# Side-chain swaps in a minibinder against a WXG100 protein

The binder covers a mostly helical surface, where aliphatic and aromatic side chains lie alongside a few polar and charged ones and a short loop. This surface belongs to a WXG100 family type VII secretion target from Lachnospiraceae.

Target sequence: MEIKSNSGGMKVAVDNYDILNNRLNLVREDLVNIITDIDDYWIGRSGDSFKYICWYFKILLDTGCSELYKLRCEVNDAKEAMNYNDCSLSNKIQNKE

Starting binder, with 79 residues and three helices: ELRFKDGNPDFIRAAFEFLKEAFLLVLSDPDSSEFDETLQRKFERVRREADENPDEDEDSEESREGIRSILGKFARRLQ

Predicted structure:
């Protein structure tokens, strides 16, 4: 059984997603920097393969972050819609004298 | 807890194992078994291609030190 204020929980979920997204963005930047910087030190097929796997990992993170952000926006939209309905209902009650 | 360990005579394998562990750490498991199989297949393909086509990764101590520094910074960032 769940009986909660969904608006408060949705705000916490959105905030947690934003924190996670920020951390993942730093990891994605670091992967690009590894790919760029390692050219100075690692020449050869194994170096090329290492960069390819770093790039693959970065692409997986790009895709995952995009889907996470989409979910975050859906939760935030639901939060906003719930707040609007509460405000609208409150206005209707106040207008009835 | 994430560390690049390169005292092994197979420096290249250590680099790929490090990358695999870093990715699993970022994902925070629980579906890591399927993803781990995908990484394993990519690692095995890379190794097979390197074995079939020769020769010349430059394997100097200066190159290893540079790689060690880059991966060490990445490991510290993930902490």
């Amino acid at each position: 059984m769940e009986i909660k204020s969904n608006s408060g929980g949705m705000k916490v979920a959105v905030d947690n997603y934003d924190i996670l997204n920020n951390r993942l963005n730093l990891v994605r930047e670091d992967l690009v920097n590894i790919i760029t910087d390692i050219d100075d030190y690692w020449i050869g097929r194994s170096g090329d393969s290492f960069k390819y796997i770093c790039w693959y990992f970065k692409i997986l993170l790009d895709t995952g972050c995009s889907e996470l952000y989409k979910l975050r926006c859906e939760v935030n939209d639901a939060k906003e819609a719930m707040n609007y309905n509460d405000c609208s209902l409150s206005n209707k009650i106040q207008n009835k004298e | 807890e994430l560390r690049f360990k390169d005292g092994n005579p197979d420096f290249i394998r250590a680099a790929f194992e490090f990358l695999k562990e870093a990715f699993l750490l970022v994902l925070s498991d629980p579906d890591s078994s399927e993803f781990d199989e995908t990484l394993q297949r990519k690692f095995e393909r890379v190794r097979r291609e390197a074995d079939e086509n020769p020769d010349e990764d430059e394997d100097s101590e200066e190159s290893r030190e540079g790689i060690r520094s880059i991966l060490g910074k990445f490991a510290r960032r993930l902490q």

All structures and outcomes here are computed, and none is confirmed by experiment. Each variant is compared with the parent, meaning the best design so far. Target residues are labelled as such, and all others belong to the binder.

## The helices around target F57

Which better describes the L39F variant: a stronger predicted binder than the parent, or a weaker one? A stronger one. In helix 2, L39 makes no steady contact with the target, whereas F39 lies against target I53, Y56, F57 and L60. The larger ring probably reaches a hydrophobic patch that leucine cannot. Although L19 loses touch with target I53, this variant becomes the parent.

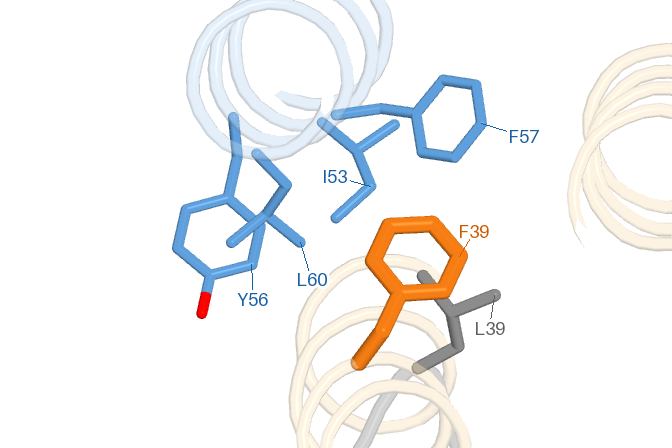
L39F beside target I53, Y56, F57 and L60, with the old side chain gray, the new one orange and target residues blue. These views use one predicted model apiece and draw its polar contacts as dashes; the text counts only contacts that most of the models share.

Could V26W give the binder a tighter hold on the target? No, the predicted hold is far looser. V26 in helix 1 nestles against target V27, F57 and L61, but with tryptophan there the binder cannot be placed reliably. A space that suits valine is probably too small for an indole ring.

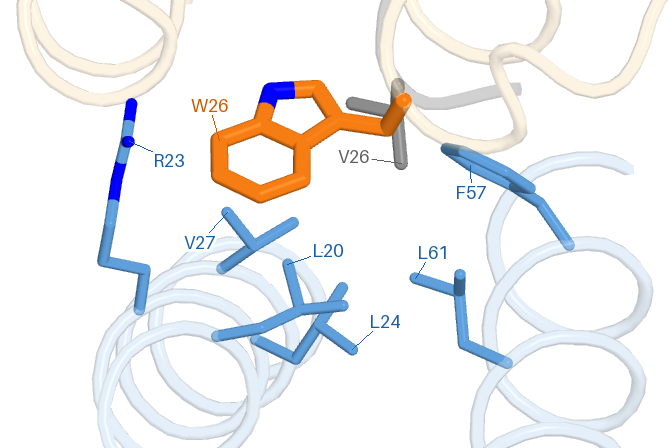
V26W with target V27, F57, L61 and nearby residues.

## Around the target's loop

Is there any binding benefit from I67L? None; it is predicted to be a severe liability. I67 in helix 3 rests on target I38 and W42, and the leucine variant has no well-defined bound arrangement. The two side chains match in size and are both hydrophobic, which suggests that the position of the branch matters.

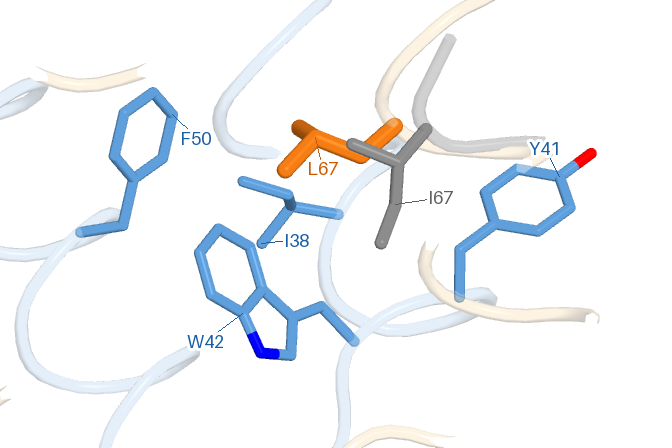
I67L with target I38, Y41, W42 and F50.

Is the N53S variant a stronger binder than the parent, or a weaker one? Far weaker, by prediction. N53, in the loop after helix 2, leans on target R45, while serine leaves the binder's position uncertain. It may be too short to meet the arginine or may reshape the loop, but this contact alone hardly explains so large a loss.

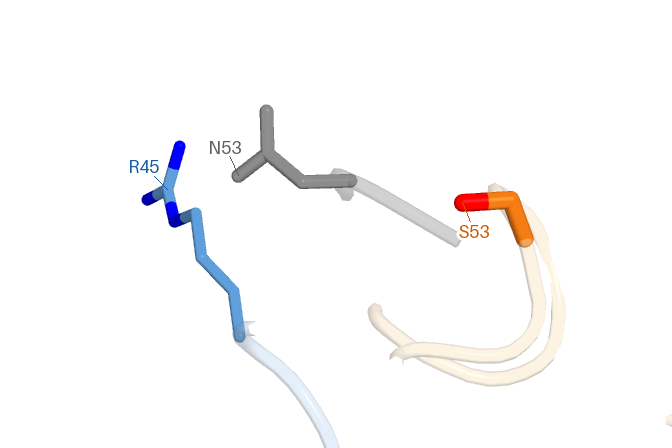
N53S near target R45, with the variant laid onto the parent's pose.

## Helix 2 at target L60

Could F35Y tighten the binder's hold? No, the modelled hold is looser. Both rings touch target L60 from helix 2, but elsewhere F23 loses target L31 and C54, and F39 loses target F57. Accommodating the added hydroxyl may shift the neighbouring aromatic side chains.

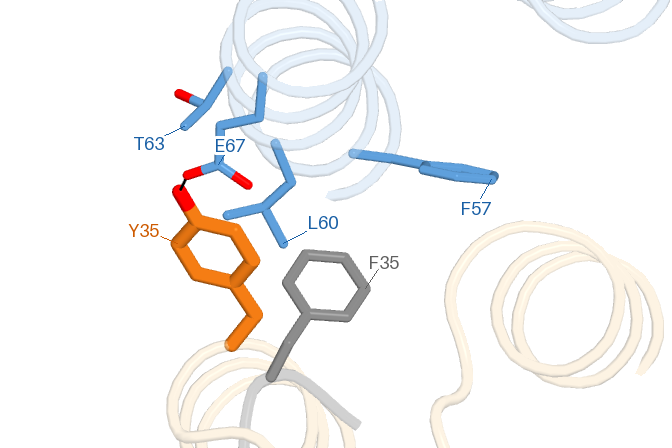
F35Y with target F57, L60, T63 and E67.

Does F35K bring any binding benefit? None; it is a predicted liability. Lysine gives up target L60 and only grazes target T63. L19 gains target I53 and F57, and L27 gains target L60, but F23 again loses target L31 and C54. Both swaps at position 35 add polarity, so the site seems to prefer a wholly nonpolar ring.

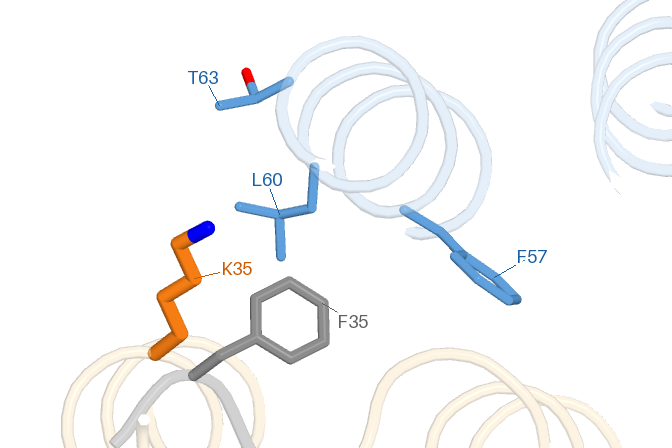
F35K with target F57, L60 and T63.

## The aromatic patch at target W42 and F50

Which describes the F16K variant, stronger or weaker binding? Much weaker predicted binding. F16 in helix 1 covers target S49 and F50, and with lysine no dependable complex emerges. The likely cost is trading aromatic packing for a charge in a sheltered spot.

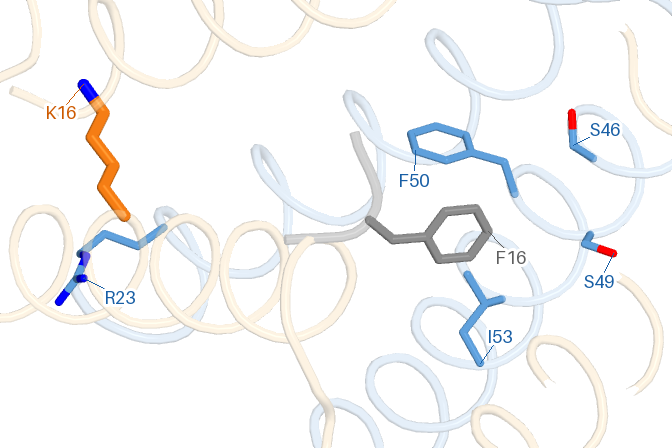
F16K laid onto the parent's pose, near target S46, S49, F50 and I53.

Could D59L give the binder a tighter hold? Yes, a tighter hold is predicted. D59, in the loop before helix 3, has no lasting target contact, whereas L59 settles against target W42. Leucine plausibly offers the indole a nonpolar partner that aspartate cannot. K42 also picks up target Y52, while E58 loses target I43. D59L joins L39F in the parent.

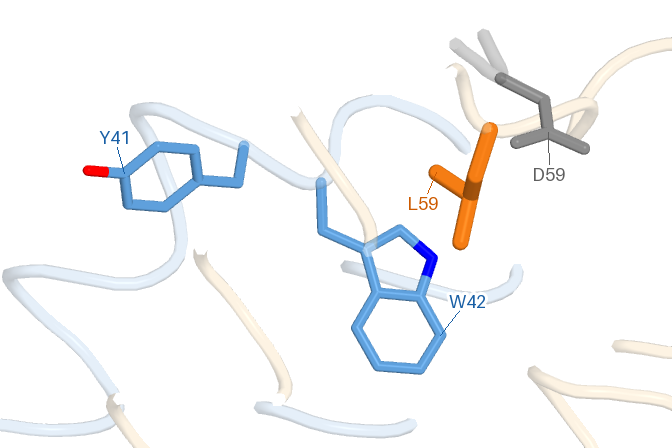
D59L with target Y41 and W42.

Any binding benefit from I67F? None, and the computed penalty is large. In this parent I67 touches target I38, Y41 and W42, but phenylalanine leaves the docking unresolved. With both a bulkier ring and an isomer faring badly, the site appears to select for isoleucine's particular shape.

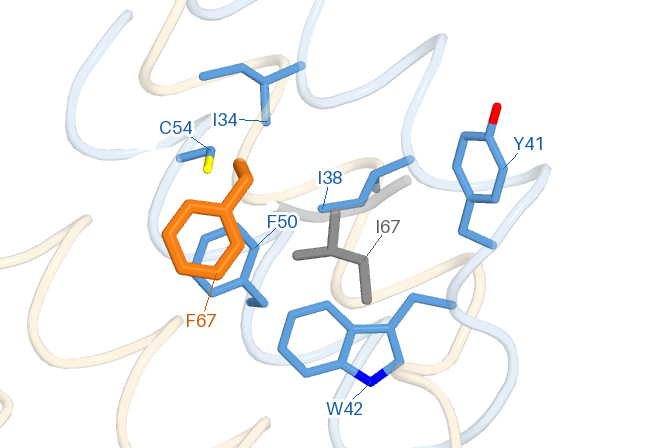
I67F laid onto the parent's pose, among target I38, Y41, W42 and F50.

## Along helices 2 and 3

Is the F74K variant stronger or weaker than the parent? It is predicted to bind far more weakly. F74 in helix 3 spans target V27, D30, L31 and I34, and the lysine variant finds no convincing placement. Lysine could in principle pair with target D30, but that apparently cannot replace a ring lying across mostly aliphatic side chains.

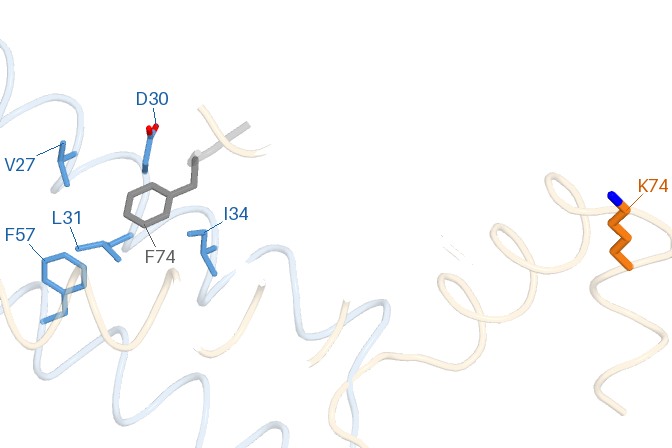
F74K laid onto the parent's pose, beside target V27, D30, L31 and I34.

Could E52A strengthen the hold? No, the predicted hold stays similar. Neither glutamate nor alanine at this helix 2 position touches the target consistently, which probably explains the tolerance. F35 loses its contact with target L60 at no evident cost. The parent keeps E52.

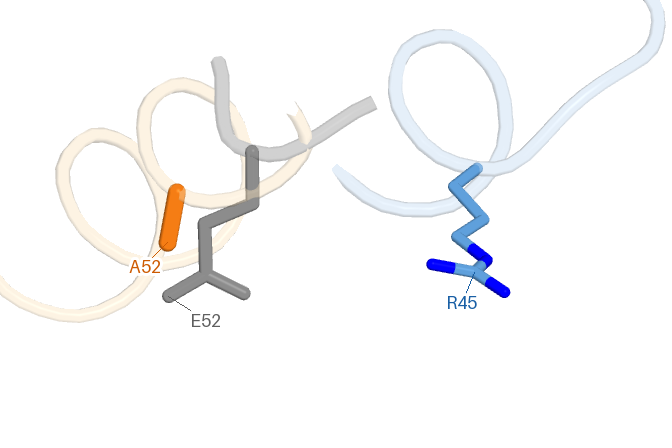
E52A with target R45.

Does binding benefit from F16E? No, it is a major liability in the prediction. The ring that meets target S49 and F50 is gone, and the binding mode becomes unclear. Since either charge fares badly here, position 16 probably needs hydrophobic bulk.

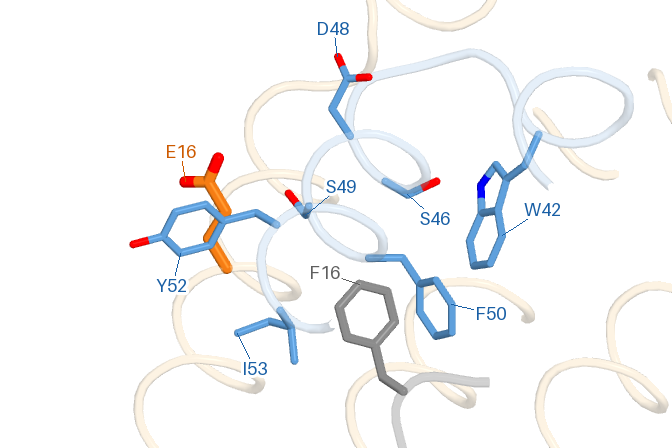
F16E laid onto the parent's pose, near target W42, S49, F50 and I53.

Which better describes the K42P variant, a stronger binder or a weaker one? A far weaker one, as modelled. K42 hydrogen-bonds to target Y52 and lies along target Y52 and Y56, while the proline variant yields no trustworthy complex. Proline lacks both lysine's reach and a backbone NH, so it may disrupt helix 2 as well as remove these contacts. This variant cannot separate the two effects.

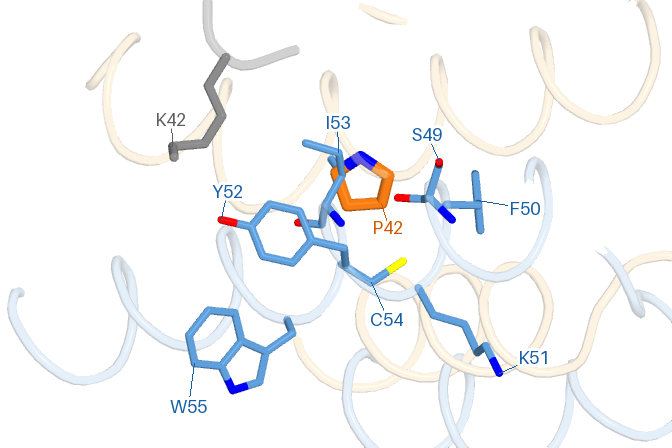
K42P laid onto the parent's pose, with target Y52, I53 and their neighbours.

Could I70M give a tighter hold? No, the computed hold is looser. I70 in helix 3 meets target I34, D37, I38 and Y41. Methionine keeps all but target D37, and nearby I67 loses target I38. A flexible, unbranched chain may support this cluster less well than isoleucine does.

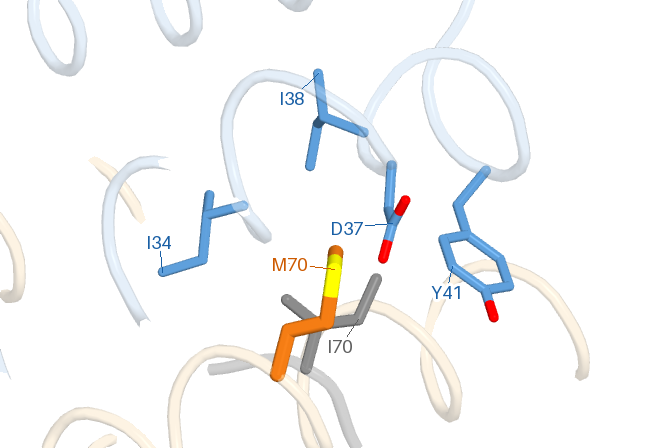
I70M with target I34, D37, I38 and Y41.

## The region around target R23

Is there any binding benefit from P30L? Yes, a predicted benefit. P30, at the end of helix 1, makes no persistent target contact, whereas L30 reaches target L24 and L68. D29 also gains a salt bridge with target R23 and F35 meets target G64, while A15 loses target F50 and I67 loses target Y41. The gain may come from added hydrophobic contact, a backbone freed from proline, or both. P30L is carried forward.

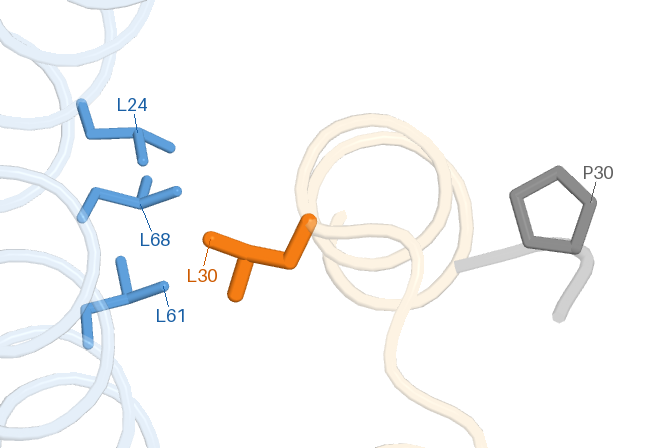
P30L with target L24, L61 and L68, the old binder laid onto the new pose.

Is the R77M variant a stronger binder than the parent, or a weaker one? Neither; it is expected to bind about equally well. R77 in helix 3 touches target L26 and forms a salt bridge with target D30. Methionine loses the charge pairing but still touches both residues and adds target V27, while the backbone of L78 hydrogen-bonds to target R23. These gains may offset the loss, or the salt bridge may contribute little. The parent keeps R77.

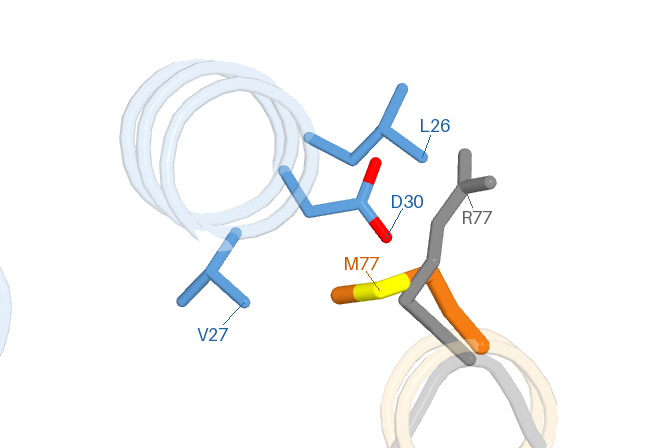
R77M with target L26, V27 and D30.

## The whole interface

The best design carries L39F+D59L+P30L. Its interface is confidently modelled, and its predicted binding is far better than that of the starting binder.

Its sequence: ELRFKDGNPDFIRAAFEFLKEAFLLVLSDLDSSEFDETFQRKFERVRREADENPDEDELSEESREGIRSILGKFARRLQ

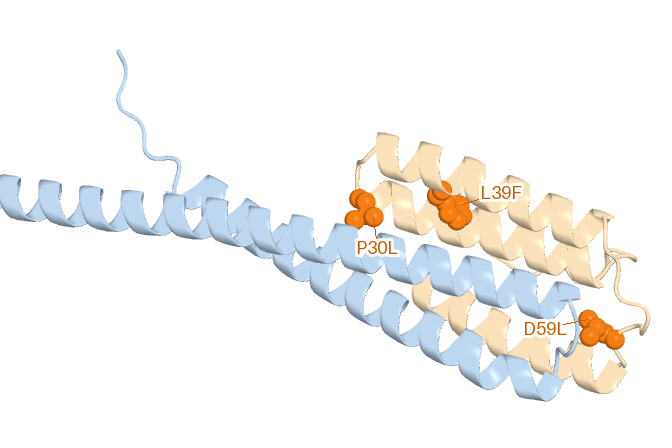
The final complex, with the target pale blue, the binder pale orange and the side chains that differ from the start as orange spheres.

The predictions favor a broad hydrophobic face built from all three helices. Phenylalanine suits position 16 against target F50, position 35 near target L60, position 39 against target F57, and position 74 over target V27 and I34. Branched side chains suit the apparently snug sites, with valine at 26 and isoleucine at 67 and 70. Among polar residues, the predictions support keeping K42 beside target Y52 and N53 beside target R45, while position 52 tolerates alanine and position 77 methionine.

Each predicted gain puts a suitable nonpolar side chain where the old residue makes no steady contact: F39 by target F57, L59 by target W42, and L30 by target L24 and L68. The predictions thus favor extending the hydrophobic face while preserving the fit of its established contacts. They argue against charge at 16 or 74, added polarity at 35, large rings at 26 or 67, altered branching at 67 or 70, serine at 53 and proline at 42.